A methionine in a surface loop lay at the center of the site that a designed nanobody covered on its target, a bacterial glutaredoxin domain-containing protein. All structures and effects on binding described here were computed, not measured, and may be mistaken.

Target sequence: MTIDVYGATWCGDCRQAKNTLDKLGAAYTWHNIEEEEGAADRAVAISGQMHIPVVRYDDGSFQVEPSAVDIKNKLQELGLLAD

Starting nanobody, numbered sequentially along its chain: EVQLQASGGGLVQAGGSLRLSCAASGRTSSIYAMAWFRQAPGKEREFVTAILLRTGLTSYTDSVKGRFTISRDNAKNTVYLEMNSLKPEDTAVYYCATDTGKRGLYAHYEGVYDYWGQGTQVTVSS

This is the structural model for those sequences.
Amino acid sequence: MTIDVYGATWCGDCRQAKNTLDKLGAAYTWHNIEEEEGAADRAVAISGQMHIPVVRYDDGSFQVEPSAVDIKNKLQELGLLAD
Amino acid sequence: EVQLQASGGGLVQAGGSLRLSCAASGRTSSIYAMAWFRQAPGKEREFVTAILLRTGLTSYTDSVKGRFTISRDNAKNTVYLEMNSLKPEDTAVYYCATDTGKRGLYAHYEGVYDYWGQGTQVTVSS
């Protein structure tokens, strides 16, 4: 299973989350809420919040507007960090 | 092609209350979210609160949580901002805005909102 990232290209926090995942070598699926039908609604259903990015992990947990440290710690917890 | 009319501002003493209204007209069926922003003299415009019209989900900036409440009346295409326990730092022009682009998930970002009202002045005296 993969990590799902919901966001928009104009969103700075979303770009930062994608860059963090890229830098740490984690695989993820990008869901552009402006282009993918239903993606905005799914992001709301996951977090219950009006915020992006929403990052959803294999264990069913999620993060909203996570920091780079938050992402790294979660990847480490899940054994998904690459070298 | 949405027009927004904000009203209900005024002068009130600290600790007082006001209720703002924002009525939408035009192509209102396309509105995904509505929000309130405010701009104090000499400051940048800042997010106050927003509501998703389909679900009623709300978001508030921290400084107004517990004091302000956004609500909506779909039949009238109108949102309200009930402001209680007002403080002098709440003094600002309050703007309502709409998101018709389904972007309202980054509610605090001005760039999400495509139509803006002209604002209503709220002045809170000490």

That methionine, the target's M50, was surrounded by the binder's A50, L52, L57 and S59 from CDR2 and L105 and A107 from CDR3. The target's W10 met the binder's R103, Y106, Y109 and V112. Each mutant was compared with the current lead, initially the starting nanobody.

L57→V in CDR2 was predicted to leave binding about the same. Leucine had rested on the target's G48, Q49 and M50, and valine kept the latter two while trading G48 for V44. The current lead was retained.

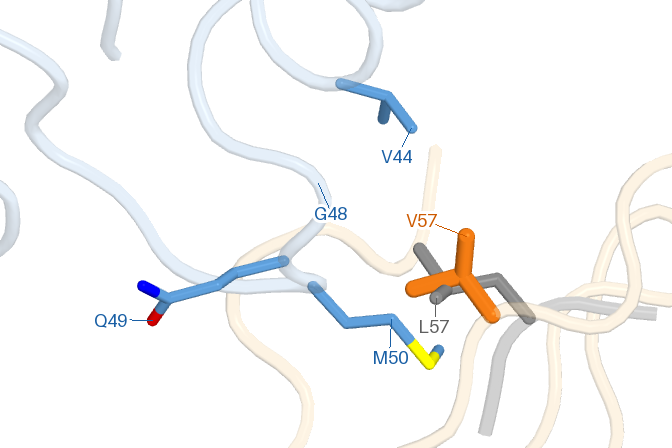
L57→V is shown with the old side chain in gray, the new one in orange, and target residues V44, G48, Q49 and M50 in blue. Only one of the repeated predictions is pictured each time, with dashes for its possible hydrogen bonds; the discussion ignores those that don't recur across predictions.

The mutant combining Y32→L in CDR1 with K102→R in CDR3 was expected to be a weaker binder. Y32 had only grazed the target's A40 and D41, and K102 its I33 and A40. The mutant could not be placed reliably, and such faint contacts did not explain the loss.

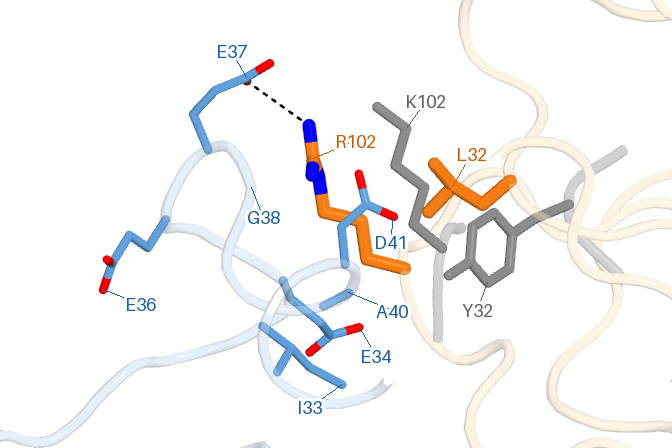
K102→R and Y32→L appear with target residues including I33, E34, A40 and D41.

L105→D in CDR3 was predicted to destabilize the complex severely. Leucine had nestled among the target's I33, A40, V44, M50 and I52, with backbone hydrogen bonds to H51 and I52. No dependable binding mode emerged for aspartate, probably because burying a charge among nonpolar groups is costly.

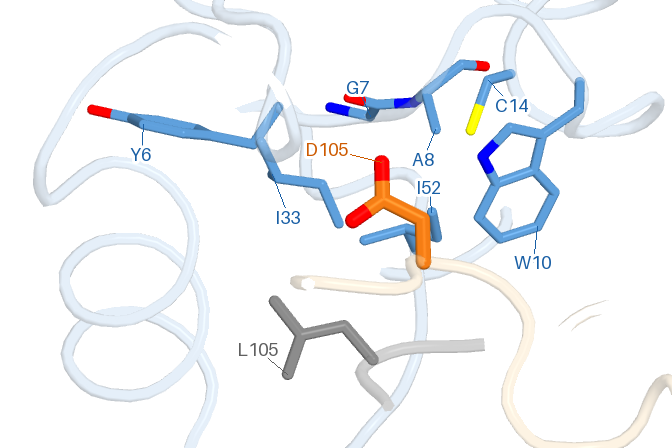
L105→D is laid onto the earlier design's pose, near target residues including W10, C14, I33 and I52.

For L52→I with Y106→V, the predicted effect was strongly negative. L52 had touched the target's V44 and M50, while Y106 had lain against its W10, C11 and I52 and hydrogen-bonded to D13. The mutant's placement was uncertain, and either replacement could have been responsible.

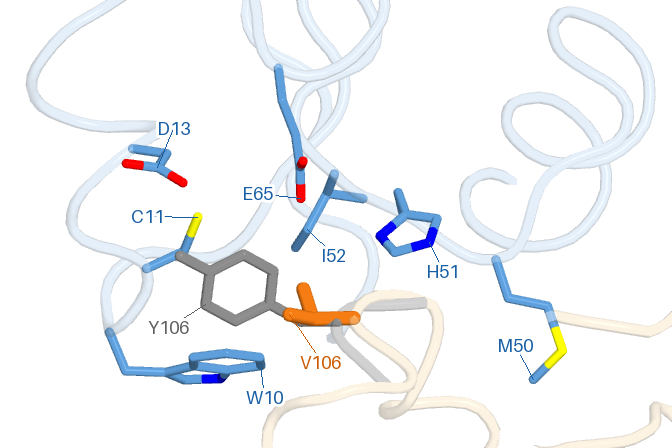
Y106→V is shown with target residues including W10, C11, D13 and I52.

Pairing L57→K with Y106→H was computed to be highly unfavorable. These replacements put a charge at a position facing the target's M50 and a smaller, more polar ring at one facing W10. No trustworthy complex resulted, and their effects could not be separated.

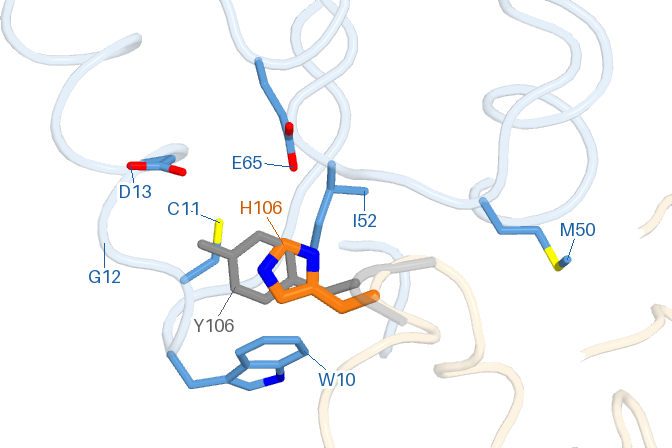
Y106→H appears among target residues including W10, C11, D13 and I52.

The G104→P mutant was expected to be a far weaker binder. This CDR3 glycine had scarcely brushed the target's M50, yet proline left the binding geometry unresolved. The loop may have needed a backbone shape, or a close fit, that only glycine allowed.

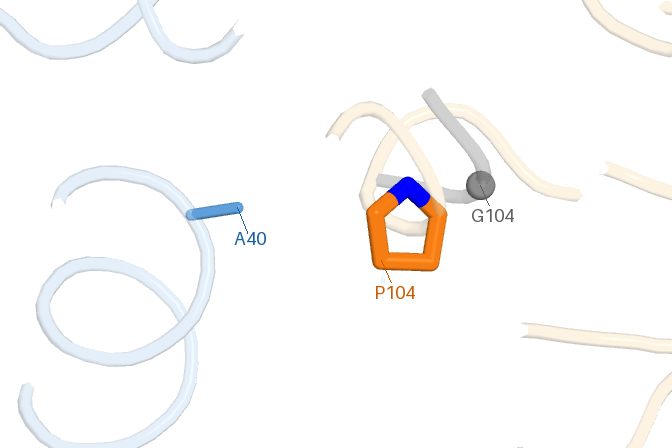
G104→P is shown near the target's A40.

R54→K in CDR2 had an essentially neutral predicted effect and was not kept. Lysine formed a salt bridge with the target's D41 just as arginine had, suggesting that either positive group could serve.

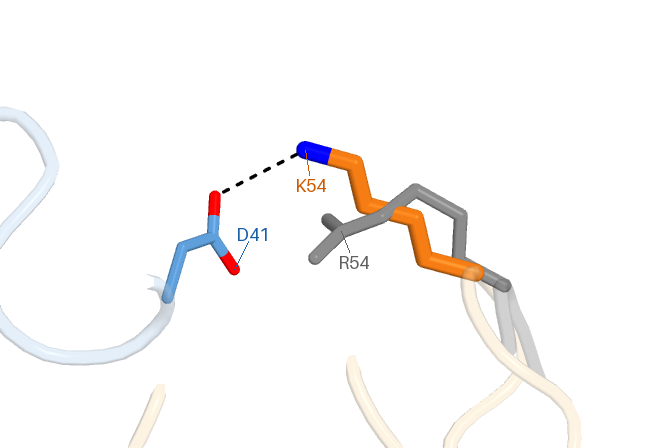
R54→K is shown opposite the target's D41.

L57→T was computed to be neither favorable nor unfavorable, so the current lead stood. Threonine lost the target's G48 but still met Q49 and M50. As with valine, a short branched side chain appeared sufficient.

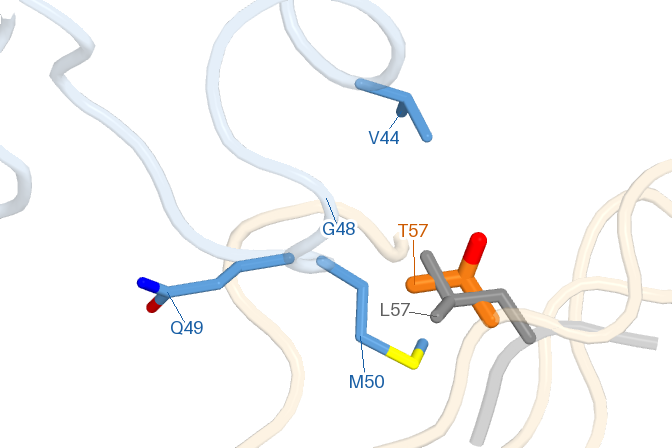
L57→T appears beside the target's V44, G48, Q49 and M50.

The predicted effect of G104→D was strongly negative. Glycine's marginal contact with the target's M50 offered little to lose, but the mutant had no well-defined position on the target. Since aspartate fared like proline, the problem seemed broader than proline's rigidity.

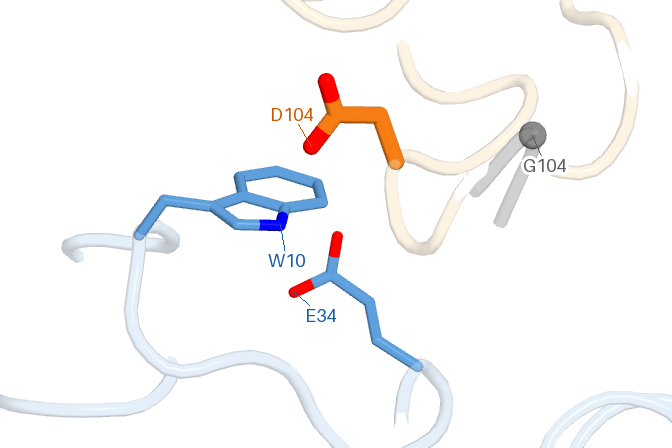
G104→D is superimposed on the earlier design's pose, with the target's W10 and E34.

L57→V together with D99→T in CDR3 was predicted to stabilize the complex, and this mutant became the current lead. V57 touched the target's Q49 and M50 but not G48, while position 99 had no persistent target contact before or after. Elsewhere, the binder's K102 settled against A40, its R103 stopped packing against E34, and its L105 lost side-chain contact with I52. Because L57→V alone had changed little, D99→T probably mattered, alone or with valine, perhaps by adjusting the shape of CDR3.

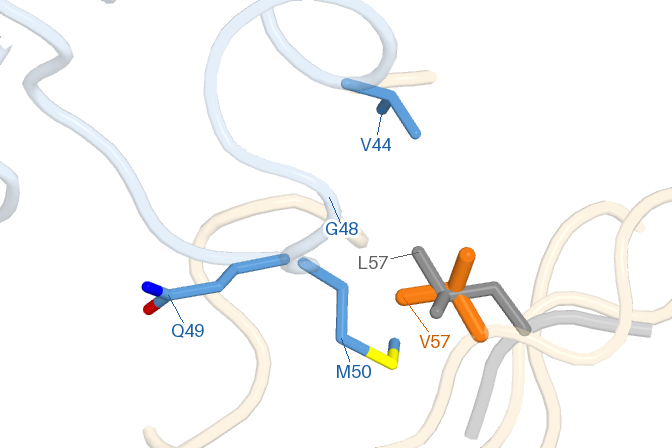
L57→V is shown with the target's V44, G48, Q49 and M50.

S59→A with L105→I was computed to be unfavorable. Alanine kept the target's M50 but lacked the hydroxyl that had hydrogen-bonded to H51. Isoleucine touched the target's V44, M50 and I52, but lost I33, A40 and the backbone hydrogen bond to I52. The binder's Y106 also ceased to rest on D13. Either replacement might have accounted for the decline.

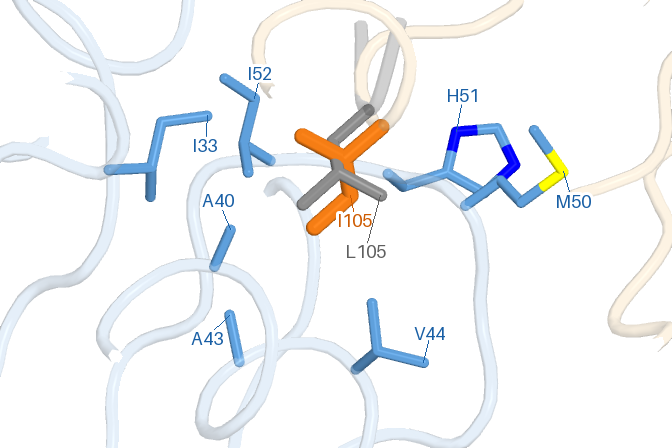
L105→I appears among target residues including I33, A40, V44, M50 and I52.

R103→P was predicted to destabilize the complex greatly. Arginine had leaned on the target's W10, and the proline mutant could not be positioned with confidence. Both the loss of that side chain and a constrained backbone beside the binder's G104 were plausible causes.

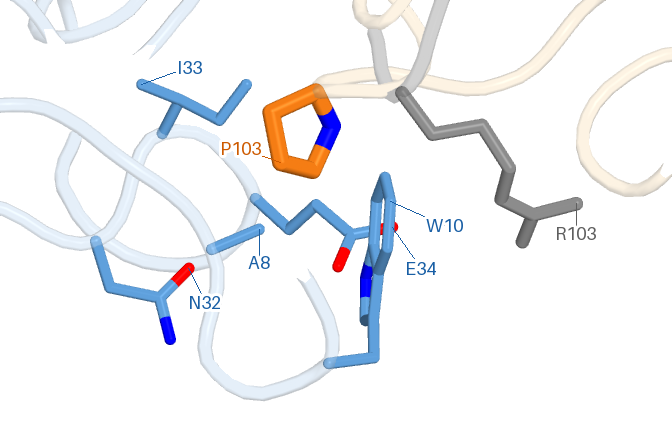
R103→P is laid onto the earlier design's pose, near target residues including W10, I33 and E34.

With H108→R in CDR3, the nanobody was expected to be a stronger binder, and the replacement joined the current lead. Histidine had hardly reached the target's D13, H51 and E65. Arginine lay against H51, hydrogen-bonded to it and formed a salt bridge with E65, while the binder's L105 regained its packing with I52. Greater length and a dependable positive charge likely suited this acidic patch.

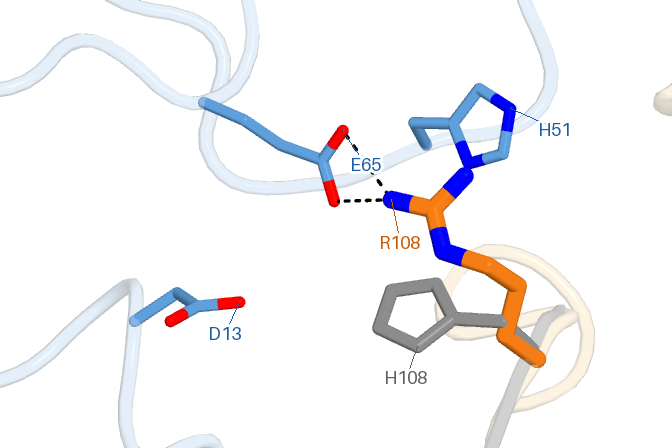
H108→R is shown with the target's D13, H51 and E65.

For G111→R with V112→S, the predicted effect was positive, and both were carried forward. Neither new residue held a steady contact with the target, and valine's contact with W10 disappeared. However, the binder's K102 gained packing against I33 and a hydrogen bond to its backbone, and Y106 gained one to the backbone of the target's D13, although L105 lost its backbone bond to H51. The benefit thus appeared indirect and could not be assigned to either replacement.

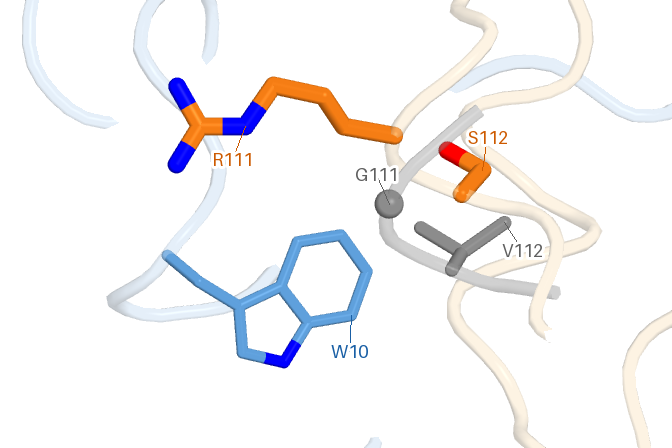
V112→S and G111→R appear with the target's W10.

G104→Q was computed to be very unfavorable. Glycine had again only skimmed the target's M50, and glutamine yielded no reliable complex. The similar results for proline, aspartate and glutamine pointed to a need for glycine's flexibility or small size.

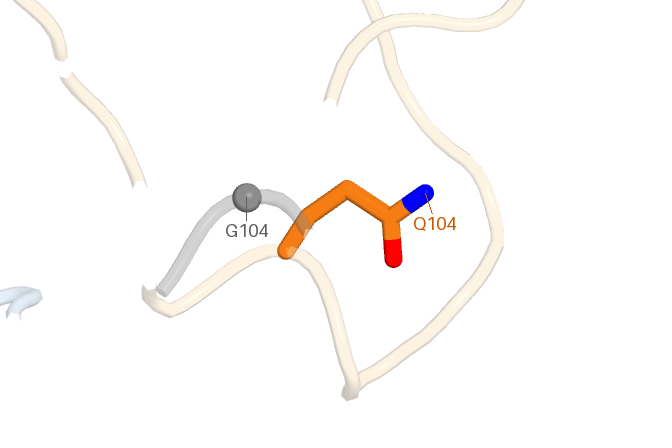
G104→Q is shown with no target residue close enough to be drawn.

L53→W with Y106→Q was predicted to make little difference to the stability of the complex, and the current lead remained. Position 53, in CDR2, stayed clear of lasting target contact. Glutamine preserved contact with the target's W10 and C11 and added I52, but gave up tyrosine's interactions with D13. The binder's V57 also lost M50, and its L105 lost I33. In this setting, at least, an aromatic ring at 106 seemed dispensable.

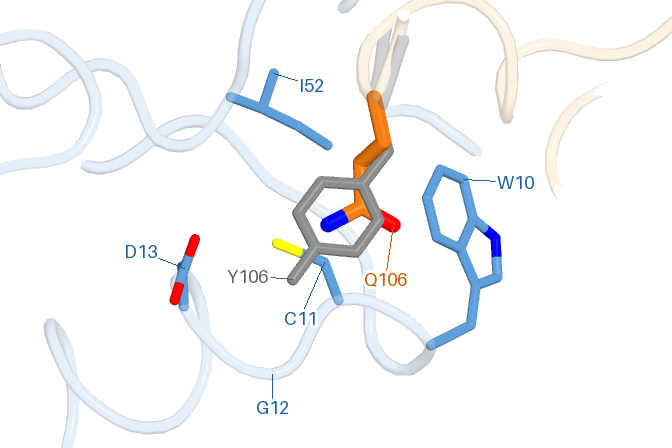
Y106→Q appears beside the target's W10, C11, G12, D13 and I52.

The mutant carrying R54→K and L105→W was expected to be a much weaker binder. R54 had paired with the target's D41 and L105 had filled the nonpolar pocket, but the mutant's arrangement was uncertain. Since R54→K had been tolerated earlier, the bulk of tryptophan was the likelier cause.

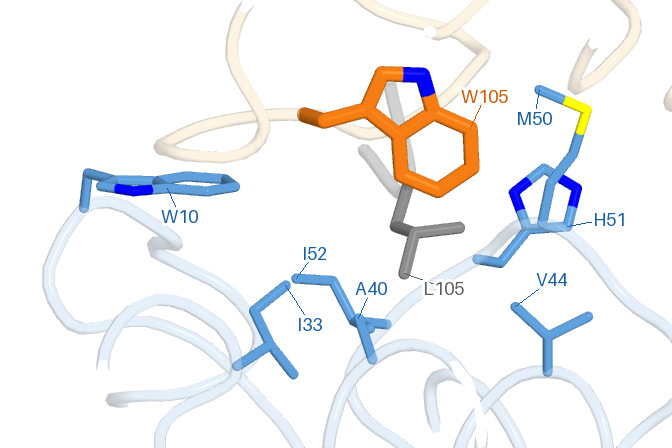
L105→W is laid onto the earlier design's pose, among target residues including I33, A40, V44, M50 and I52.

The best design overall carried L57→V, D99→T, H108→R, G111→R and V112→S, and was expected to be a far stronger binder than the starting nanobody.

Final sequence: EVQLQASGGGLVQAGGSLRLSCAASGRTSSIYAMAWFRQAPGKEREFVTAILLRTGVTSYTDSVKGRFTISRDNAKNTVYLEMNSLKPEDTAVYYCATTTGKRGLYARYERSYDYWGQGTQVTVSS

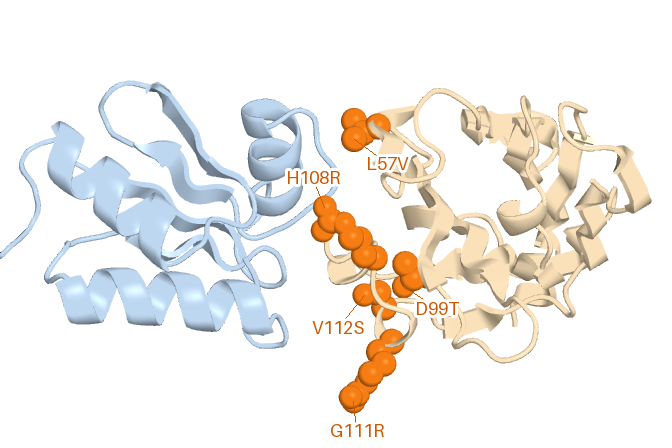
The final complex is shown with the target in pale blue, the binder in pale orange and the side chains that differ from the start as orange spheres.

The predictions favored a binder with leucine at 105, seated among the target's I33, A40, V44, M50 and I52, and glycine just before it. Around the target's M50 they favored compact packing from the binder's A50, L52, S59 and A107, with leucine, valine or threonine acceptable at 57. Positive side chains suited the acidic partners: arginine or lysine at 54 for D41, and arginine at 108 for E65. In the best design, the binder's K102 held I33, its S59 hydrogen-bonded to H51, and its R103 and Y106 covered W10. The predictions argued against replacing G104, placing proline at 103, and putting a negative charge or, probably, a bulky ring at 105.